Student: The target is a PncC family amidohydrolase from Bacteroidota, possibly just one domain of it: MIAMLYNISFLNKIKDFLIENCQTVSVAESVTSGYLQAAFSSAVDATRFFQGGITAYNNGQKTRHLMVEPIHAEECNCISEKVSAEMAIGSNRLFSSDYAIGITGYANKPPGSGISTLFAFLAIAKGHDVIFAKKLVSLKTSMVEVQLDYTNQALELLSSHLQPGTQSPDTKSA

The starting design is a 74-residue minibinder: MSSEYILRMYKDLFIGLFKRARKKETKKEAKDYILRFVKVVERKIENGEIVADEQFEELLDIVKEYAEEIAARQ

Here is the predicted structure of the unmutated complex.
């Protein structure tokens, strides 16, 4: 039953790759409200590859913890590709991780917003580089189903964009 | 809508904004950076996206005064 919430196949692919390459992942989420963190923590041996995550639920928290640029974030109500990209990069810095997912968007239609289709901006960063970005669309109708849909899309997309054979530079002097 | 929650949220945001402003190369850039953000908030009040009460207006006045003080320092 629990396995049906998150796509175990994508989770295991991410886990196996990261452990084999001695790399880690973190998440910076808004709209998914901890579902990504829960997905990664549900993996067997999560402590070997998952550095943690943050739910940064407004501009101040994104700016404070993730160093998201506050003027643009205020202009777009924190919902843009640039904000999700900065969240991902900020997450790698905050958690000392090799990969990060940043996600911000809508799980329900705000009153008077004119939004007809629910969407979220996803970014994947490796170190300081955004290696993938996409506007996700969800056709689910309940808030929880939308949040899980974004979560599973994020797992699939991360599993597709892990880059073999490159180790992060660190304190090594070779 | 203006509320105690909105006031607290913007107070936290201004702290982060000031930290970034202090990293600007010149005091004029720091002042301009802060005032650019204030203009975004003022537009939102004008458009009804933010309902500002007296406490929120006082917060904005404090932020504008801080921007002027940064520019005046030698």
């Amino acid at each position: 039953m629990i396995a049906m919430l998150y796509n175990i196949s994508f989770l295991n692919k991410i886990k196996d790759f990261l452990i084999e390459n001695c790399q880690t992942v973190s998440v910076a989420e808004s709209v998914t409200s901890g579902y990504l963190q829960a997905a990664f923590s549900s993996a067997v041996d999560a402590t070997r590859f998952f550095q943690g995550g943050i739910t940064a639920y407004n501009n101040g928290q994104k700016t404070r913890h993730l160093m998201v640029e506050p003027i643009h974030a205020e202009e777009c109500n924190c919902i843009s590709e640039k904000v999700s990209a900065e969240m991902a990069i900020g997450s790698n810095r905050l958690f000392s991780s090799d990969y990060a997912i940043g996600i911000t968007g809508y799980a329900n239609k705000p009153p008077g917003s004119g939004i007809s289709t629910l969407f979220a901006f996803l970014a994947i960063a490796k170190g300081h580089d955004v290696i993938f970005a996409k506007k996700l669309v969800s056709l689910k109708t309940s808030m929880v189903e939308v949040q899980l849909d974004y979560t599973n899309q994020a797992l699939e997309l991360l599993s597709s964009h892990l880059q073999p054979g490159t180790q992060s530079p660190d304190t090594k002097s070779a | 809508m203006s509320s105690e929650y909105i006031l607290r949220m913007y107070k936290d945001l201004f702290i982060g904004l000031f930290k970034r402003a202090r990293k600007k190369e010149t005091k004029k850039e720091a002042k301009d950076y802060i005032l650019r953000f204030v203009k975004v908030v003022e537009r939102k009040i004008e458009n009804g996206e933010i309902v500002a009460d007296e406490q929120f207006e006082e917060l904005l006045d404090i932020v504008k005064e801080y921007a002027e003080e940064i520019a005046a320092r030698q």

How does it sit?

Tutor: It lays two helices against the target. From helix 1, M9 meets target N58, L13 covers N59 and G60, Y10 hydrogen-bonds to E74, and R20 to the backbone of M67. From helix 2, Y33, R36, F37 and V40 gather around the target's P70, I71, E74 and E75, while K44 forms a salt bridge with E74. Throughout, residues numbered below 50 are the binder's and higher ones the target's. Every structure, gain, loss and tie here is a computed estimate, not a measurement.

Student: How does the candidate with D12V/L17F fare?

Tutor: It comes out behind in the prediction. D12 only grazes target Q61 and R64, whereas valine rests on G60. Phenylalanine reaches P70 and I71, where L17 just brushes P70. However, M9 loses N58, and neither change can be blamed separately.

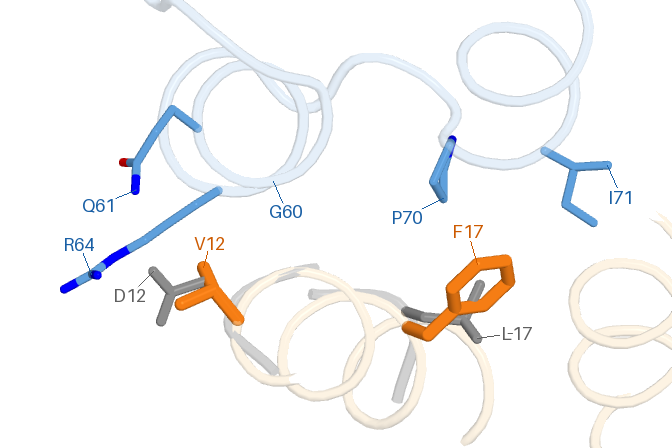
D12V/L17F near target G60, Q61, R64, P70 and I71, with old side chains gray, new ones orange and target residues blue. These views use one predicted model apiece and draw its polar contacts as dashes; a bond that most other predictions lack is treated as absent in the text.

Student: And D12I/L17G?

Tutor: The calculation disfavors it. Isoleucine lies against G60 and R64, glycine hardly meets P70, and M9 again leaves N58. Removing an acid near the positive R64 may hurt, as may putting flexible glycine in a helix.

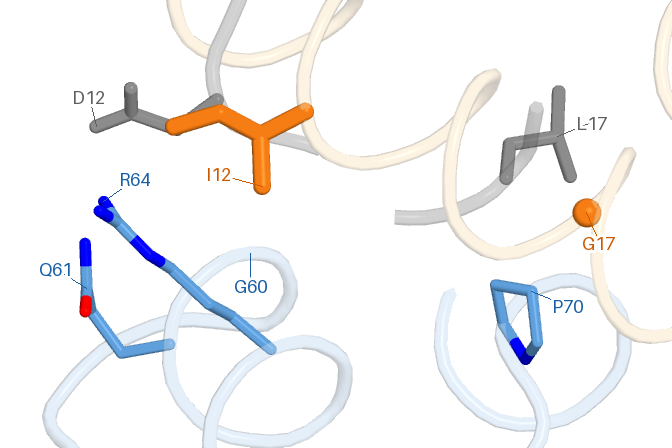
D12I/L17G with target G60, Q61, R64 and P70.

Student: What about L17F alone?

Tutor: It is inferior by the score. The ring touches P70 and I71 more fully than leucine does, so the contacts don't explain the loss.

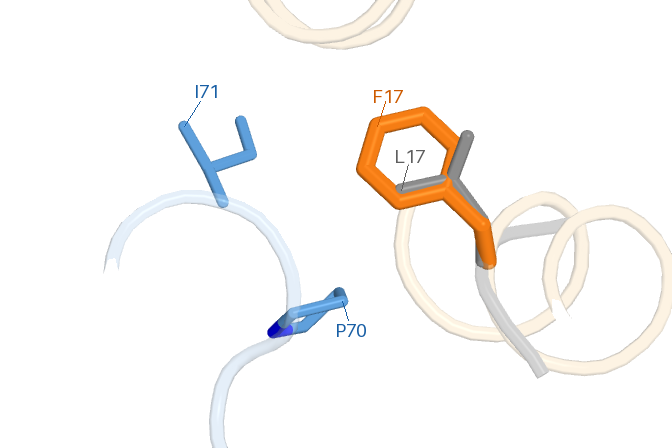
L17F with target P70 and I71.

Student: What does G16E do?

Tutor: It is predicted to boost binding, and this candidate becomes the parent. Glycine makes no lasting contact, while glutamate reaches from helix 1 to target T63 and R64. It probably fills empty space and steadies the helix, and its charge may suit the nearby arginine.

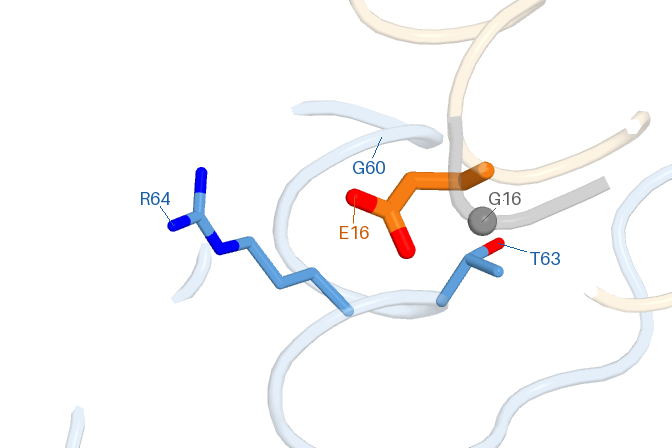
G16E with target G60, T63 and R64.

Student: Suppose we add Y10H/L13M.

Tutor: That comes out ahead in the prediction, so both changes carry forward into the new parent. Histidine keeps tyrosine's hydrogen bond to E74. Where leucine meets N59, the longer, flexible methionine also reaches T63, P70 and E74. Binder Y5 gains a hydrogen bond to N58 and M9 gains N59, although E16 loses R64 and R20 loses V68 and P70. This candidate cannot divide the credit between the changes.

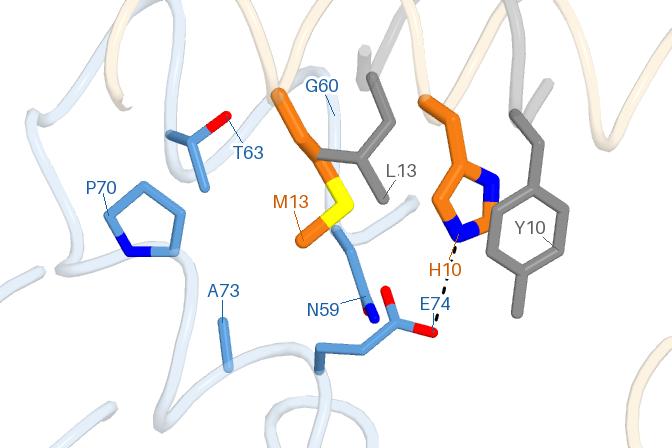
Y10H/L13M with target N59, G60, T63, P70, A73 and E74.

Student: How does L17F do in this parent?

Tutor: A much weaker binder is expected. L17 now sits against P70, and with phenylalanine no reliable placement of the binder emerges. The ring may be too bulky here, but there are no contacts to check that against.

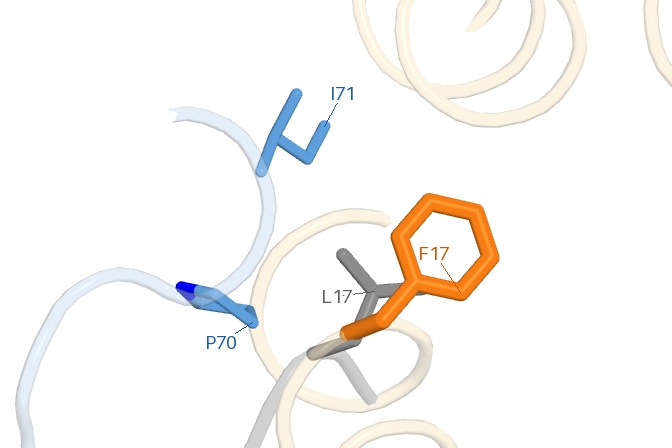
L17F with target P70 and I71.

Student: What happens with Y33P?

Tutor: It falls far behind in the prediction. Tyrosine hydrogen-bonds to target E69 and leans on I71, while proline scarcely reaches I71. Proline also lacks the backbone NH that a helix relies on, so it may distort helix 2. Across the interface, Y5 loses N58 and M9 loses N59.

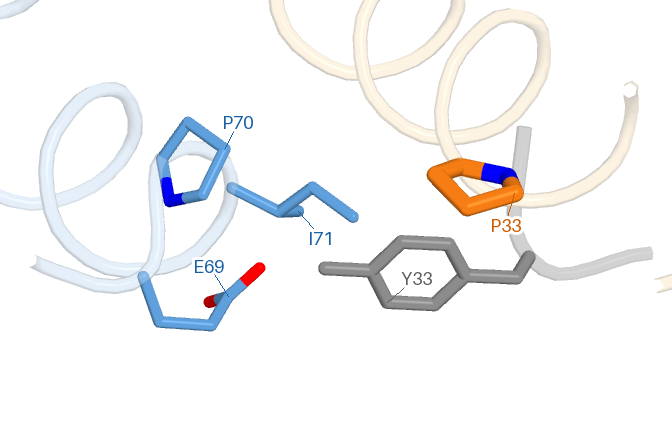
Y33P with target E69, P70 and I71.

Student: And R20M?

Tutor: By the score, it is inferior to the parent. Methionine nestles against M67, E69 and P70, but cannot replace arginine's hydrogen bond to the M67 backbone. E16 also trades M67 and P70 for R64. A positive hydrogen-bond donor seems better suited beside this loop and its acidic E69.

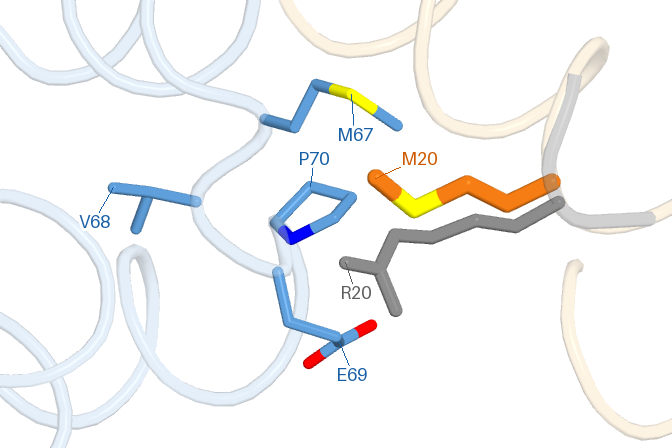
R20M with target M67, V68, E69 and P70.

Student: What does L17G do on its own?

Tutor: It is predicted to diminish binding sharply. Leucine's contact with P70 all but disappears, and both Y5 and M9 come off N58. Losing a nonpolar side chain while loosening helix 1 could account for that.

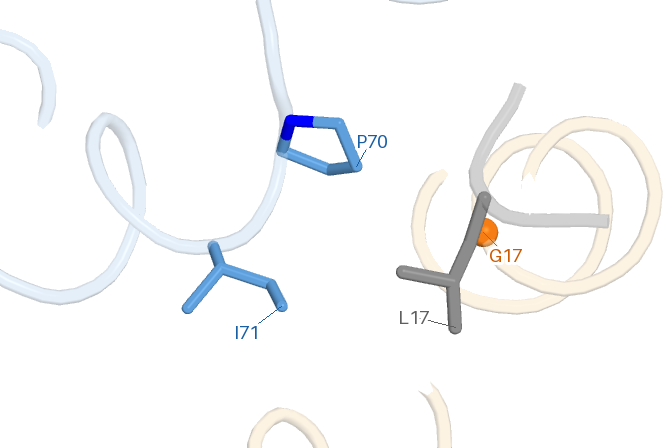
L17G with target P70 and I71.

Student: How about V40R?

Tutor: The calculation disfavors it. Valine sits against E74 and E75. Arginine forms a salt bridge with E75 and touches I71, but gives up E74. An exposed charge pair competes with water, and may not repay the loss of valine's compact fit.

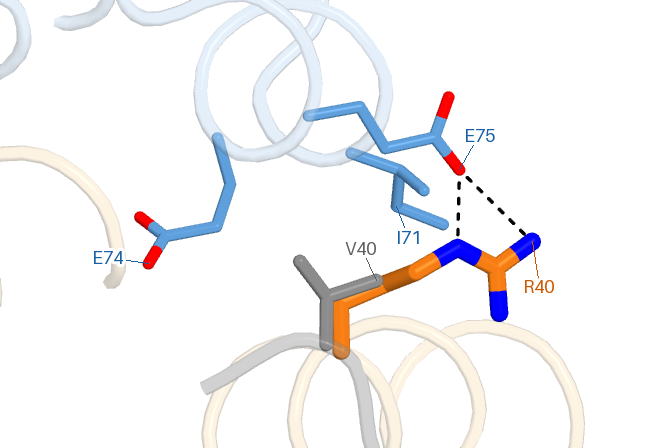
V40R with target I71, E74 and E75.

Student: And L17M/V40H together?

Tutor: That candidate is far inferior by the score. Methionine only skims P70, where leucine makes firm contact, and histidine keeps E75 but not E74. M13 also shifts from T63 toward A73. Either change could be responsible.

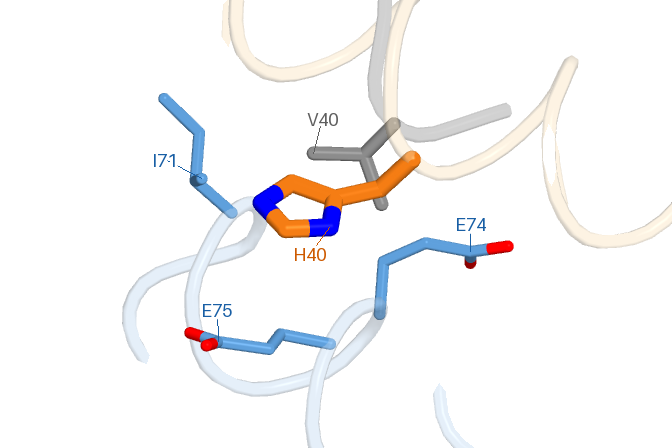
V40H with target I71, E74 and E75.

Student: What comes of V41A/K44Y?

Tutor: It is strongly disfavored by the calculation, and the binder sits differently. Alanine loses valine's contact with E74. K44's salt bridge to E74 goes, along with its hydrogen bonds to that residue's backbone and to N77. Tyrosine still hydrogen-bonds to E74, but lies over N59, G60 and P70. The original pair may help fix the orientation, though their separate roles are unresolved.

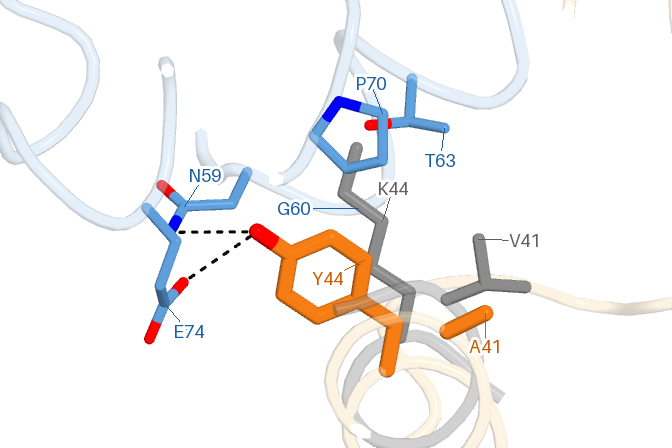
V41A/K44Y with target N59, G60, T63, P70 and E74, the old binder overlaid on the new pose.

Student: What if M13L restores the original leucine?

Tutor: Predicted binding diminishes greatly. Leucine touches N59 and G60 but misses T63, P70 and E74, and Y5 and M9 lose N58. Since H10 stays, this isolates methionine's value in the parent. Its unbranched chain apparently reaches across the site in a way that leucine cannot.

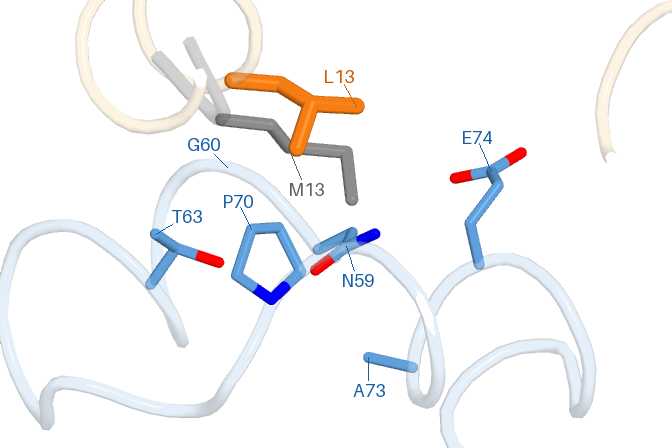
M13L with target N59, G60, T63, P70, A73 and E74.

Student: How does Y33R fare?

Tutor: It is expected to be a far weaker binder. Arginine might seem a natural partner for E69, yet the model finds no trustworthy pose. Together with proline's result, that suggests tyrosine's combination matters: a ring against I71 and a hydroxyl for E69.

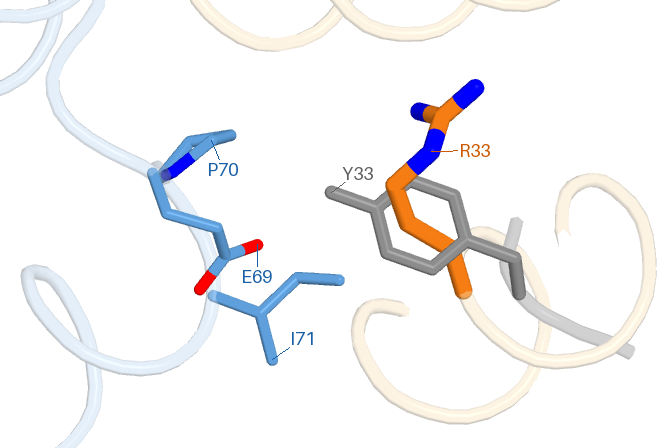
Y33R with target E69, P70 and I71.

Student: And M13A/L17Y?

Tutor: The prediction puts it far behind. Alanine touches only G60, giving up methionine's reach. Tyrosine spreads beyond P70 to T63, M67 and E69, while Y5 loses N58 and M9 loses N59. Other changes at each position are costly alone, so both may contribute.

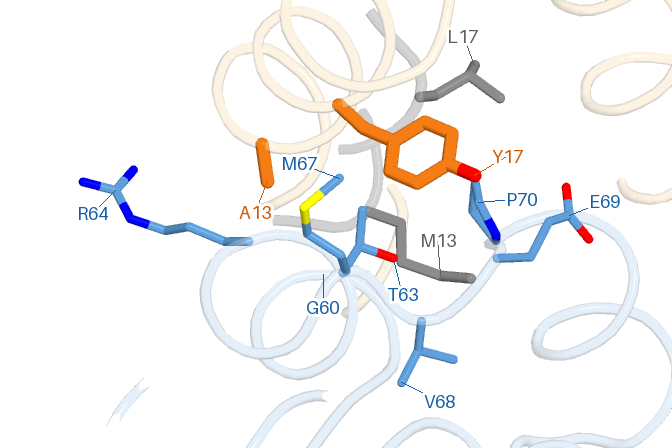
M13A/L17Y with target G60, T63, R64, M67, V68, E69 and P70, the old binder overlaid on the new pose.

Student: What about R36M?

Tutor: It comes out about level in the prediction, and the parent stays. Both side chains rest on I71, which suggests that the contact depends on a long carbon chain rather than on charge.

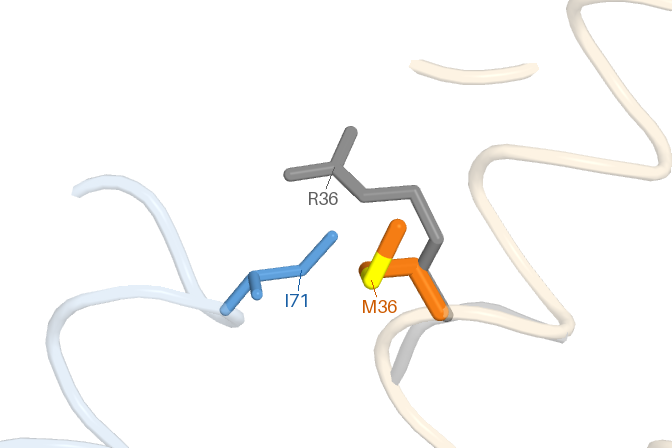
R36M with target I71.

Student: Which design is best overall?

Tutor: The one carrying Y10H/L13M/G16E. It comes out far ahead of the start in the prediction, with a confidently modelled interface. Its sequence is: MSSEYILRMHKDMFIELFKRARKKETKKEAKDYILRFVKVVERKIENGEIVADEQFEELLDIVKEYAEEIAARQ

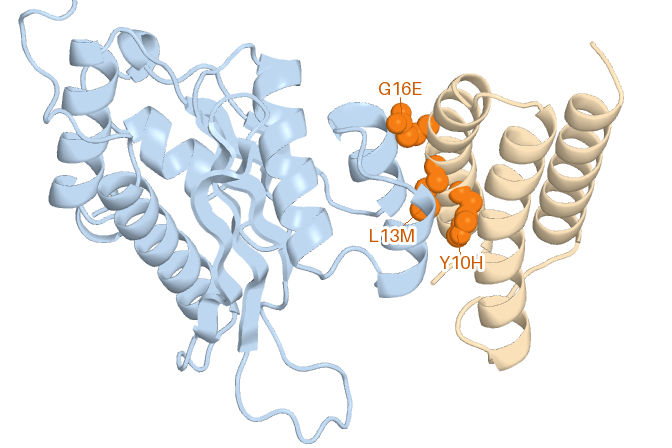
The final complex, with the target pale blue, the binder pale orange and side chains that differ from the start as orange spheres.

Student: So what does this target want from a binder?

Tutor: On helix 1, the predictions favor a flexible methionine at 13, spanning target N59, T63, P70 and E74, and glutamate over glycine at 16, beside T63. They favor leucine at 17 against P70, and arginine at 20 for the M67 backbone. The best model also has Y5 and M9 on N58, H10 hydrogen-bonded to E74, and D12 paired with R64, though none of these is varied alone.

On helix 2, they favor tyrosine at 33 for E69 and I71, compact valine at 40, and keeping V41 and K44 together at E74. F37 covers P70, I71 and E74 but is never changed, while position 36 accepts arginine or methionine.

They disfavor leucine at 13, phenylalanine or glycine at 17, methionine at 20, and proline at 33. They also disfavor arginine at 33 or 40, despite the acidic target residues nearby. At this site, an extra contact or an opposite charge seems to count for less than a side chain that fits.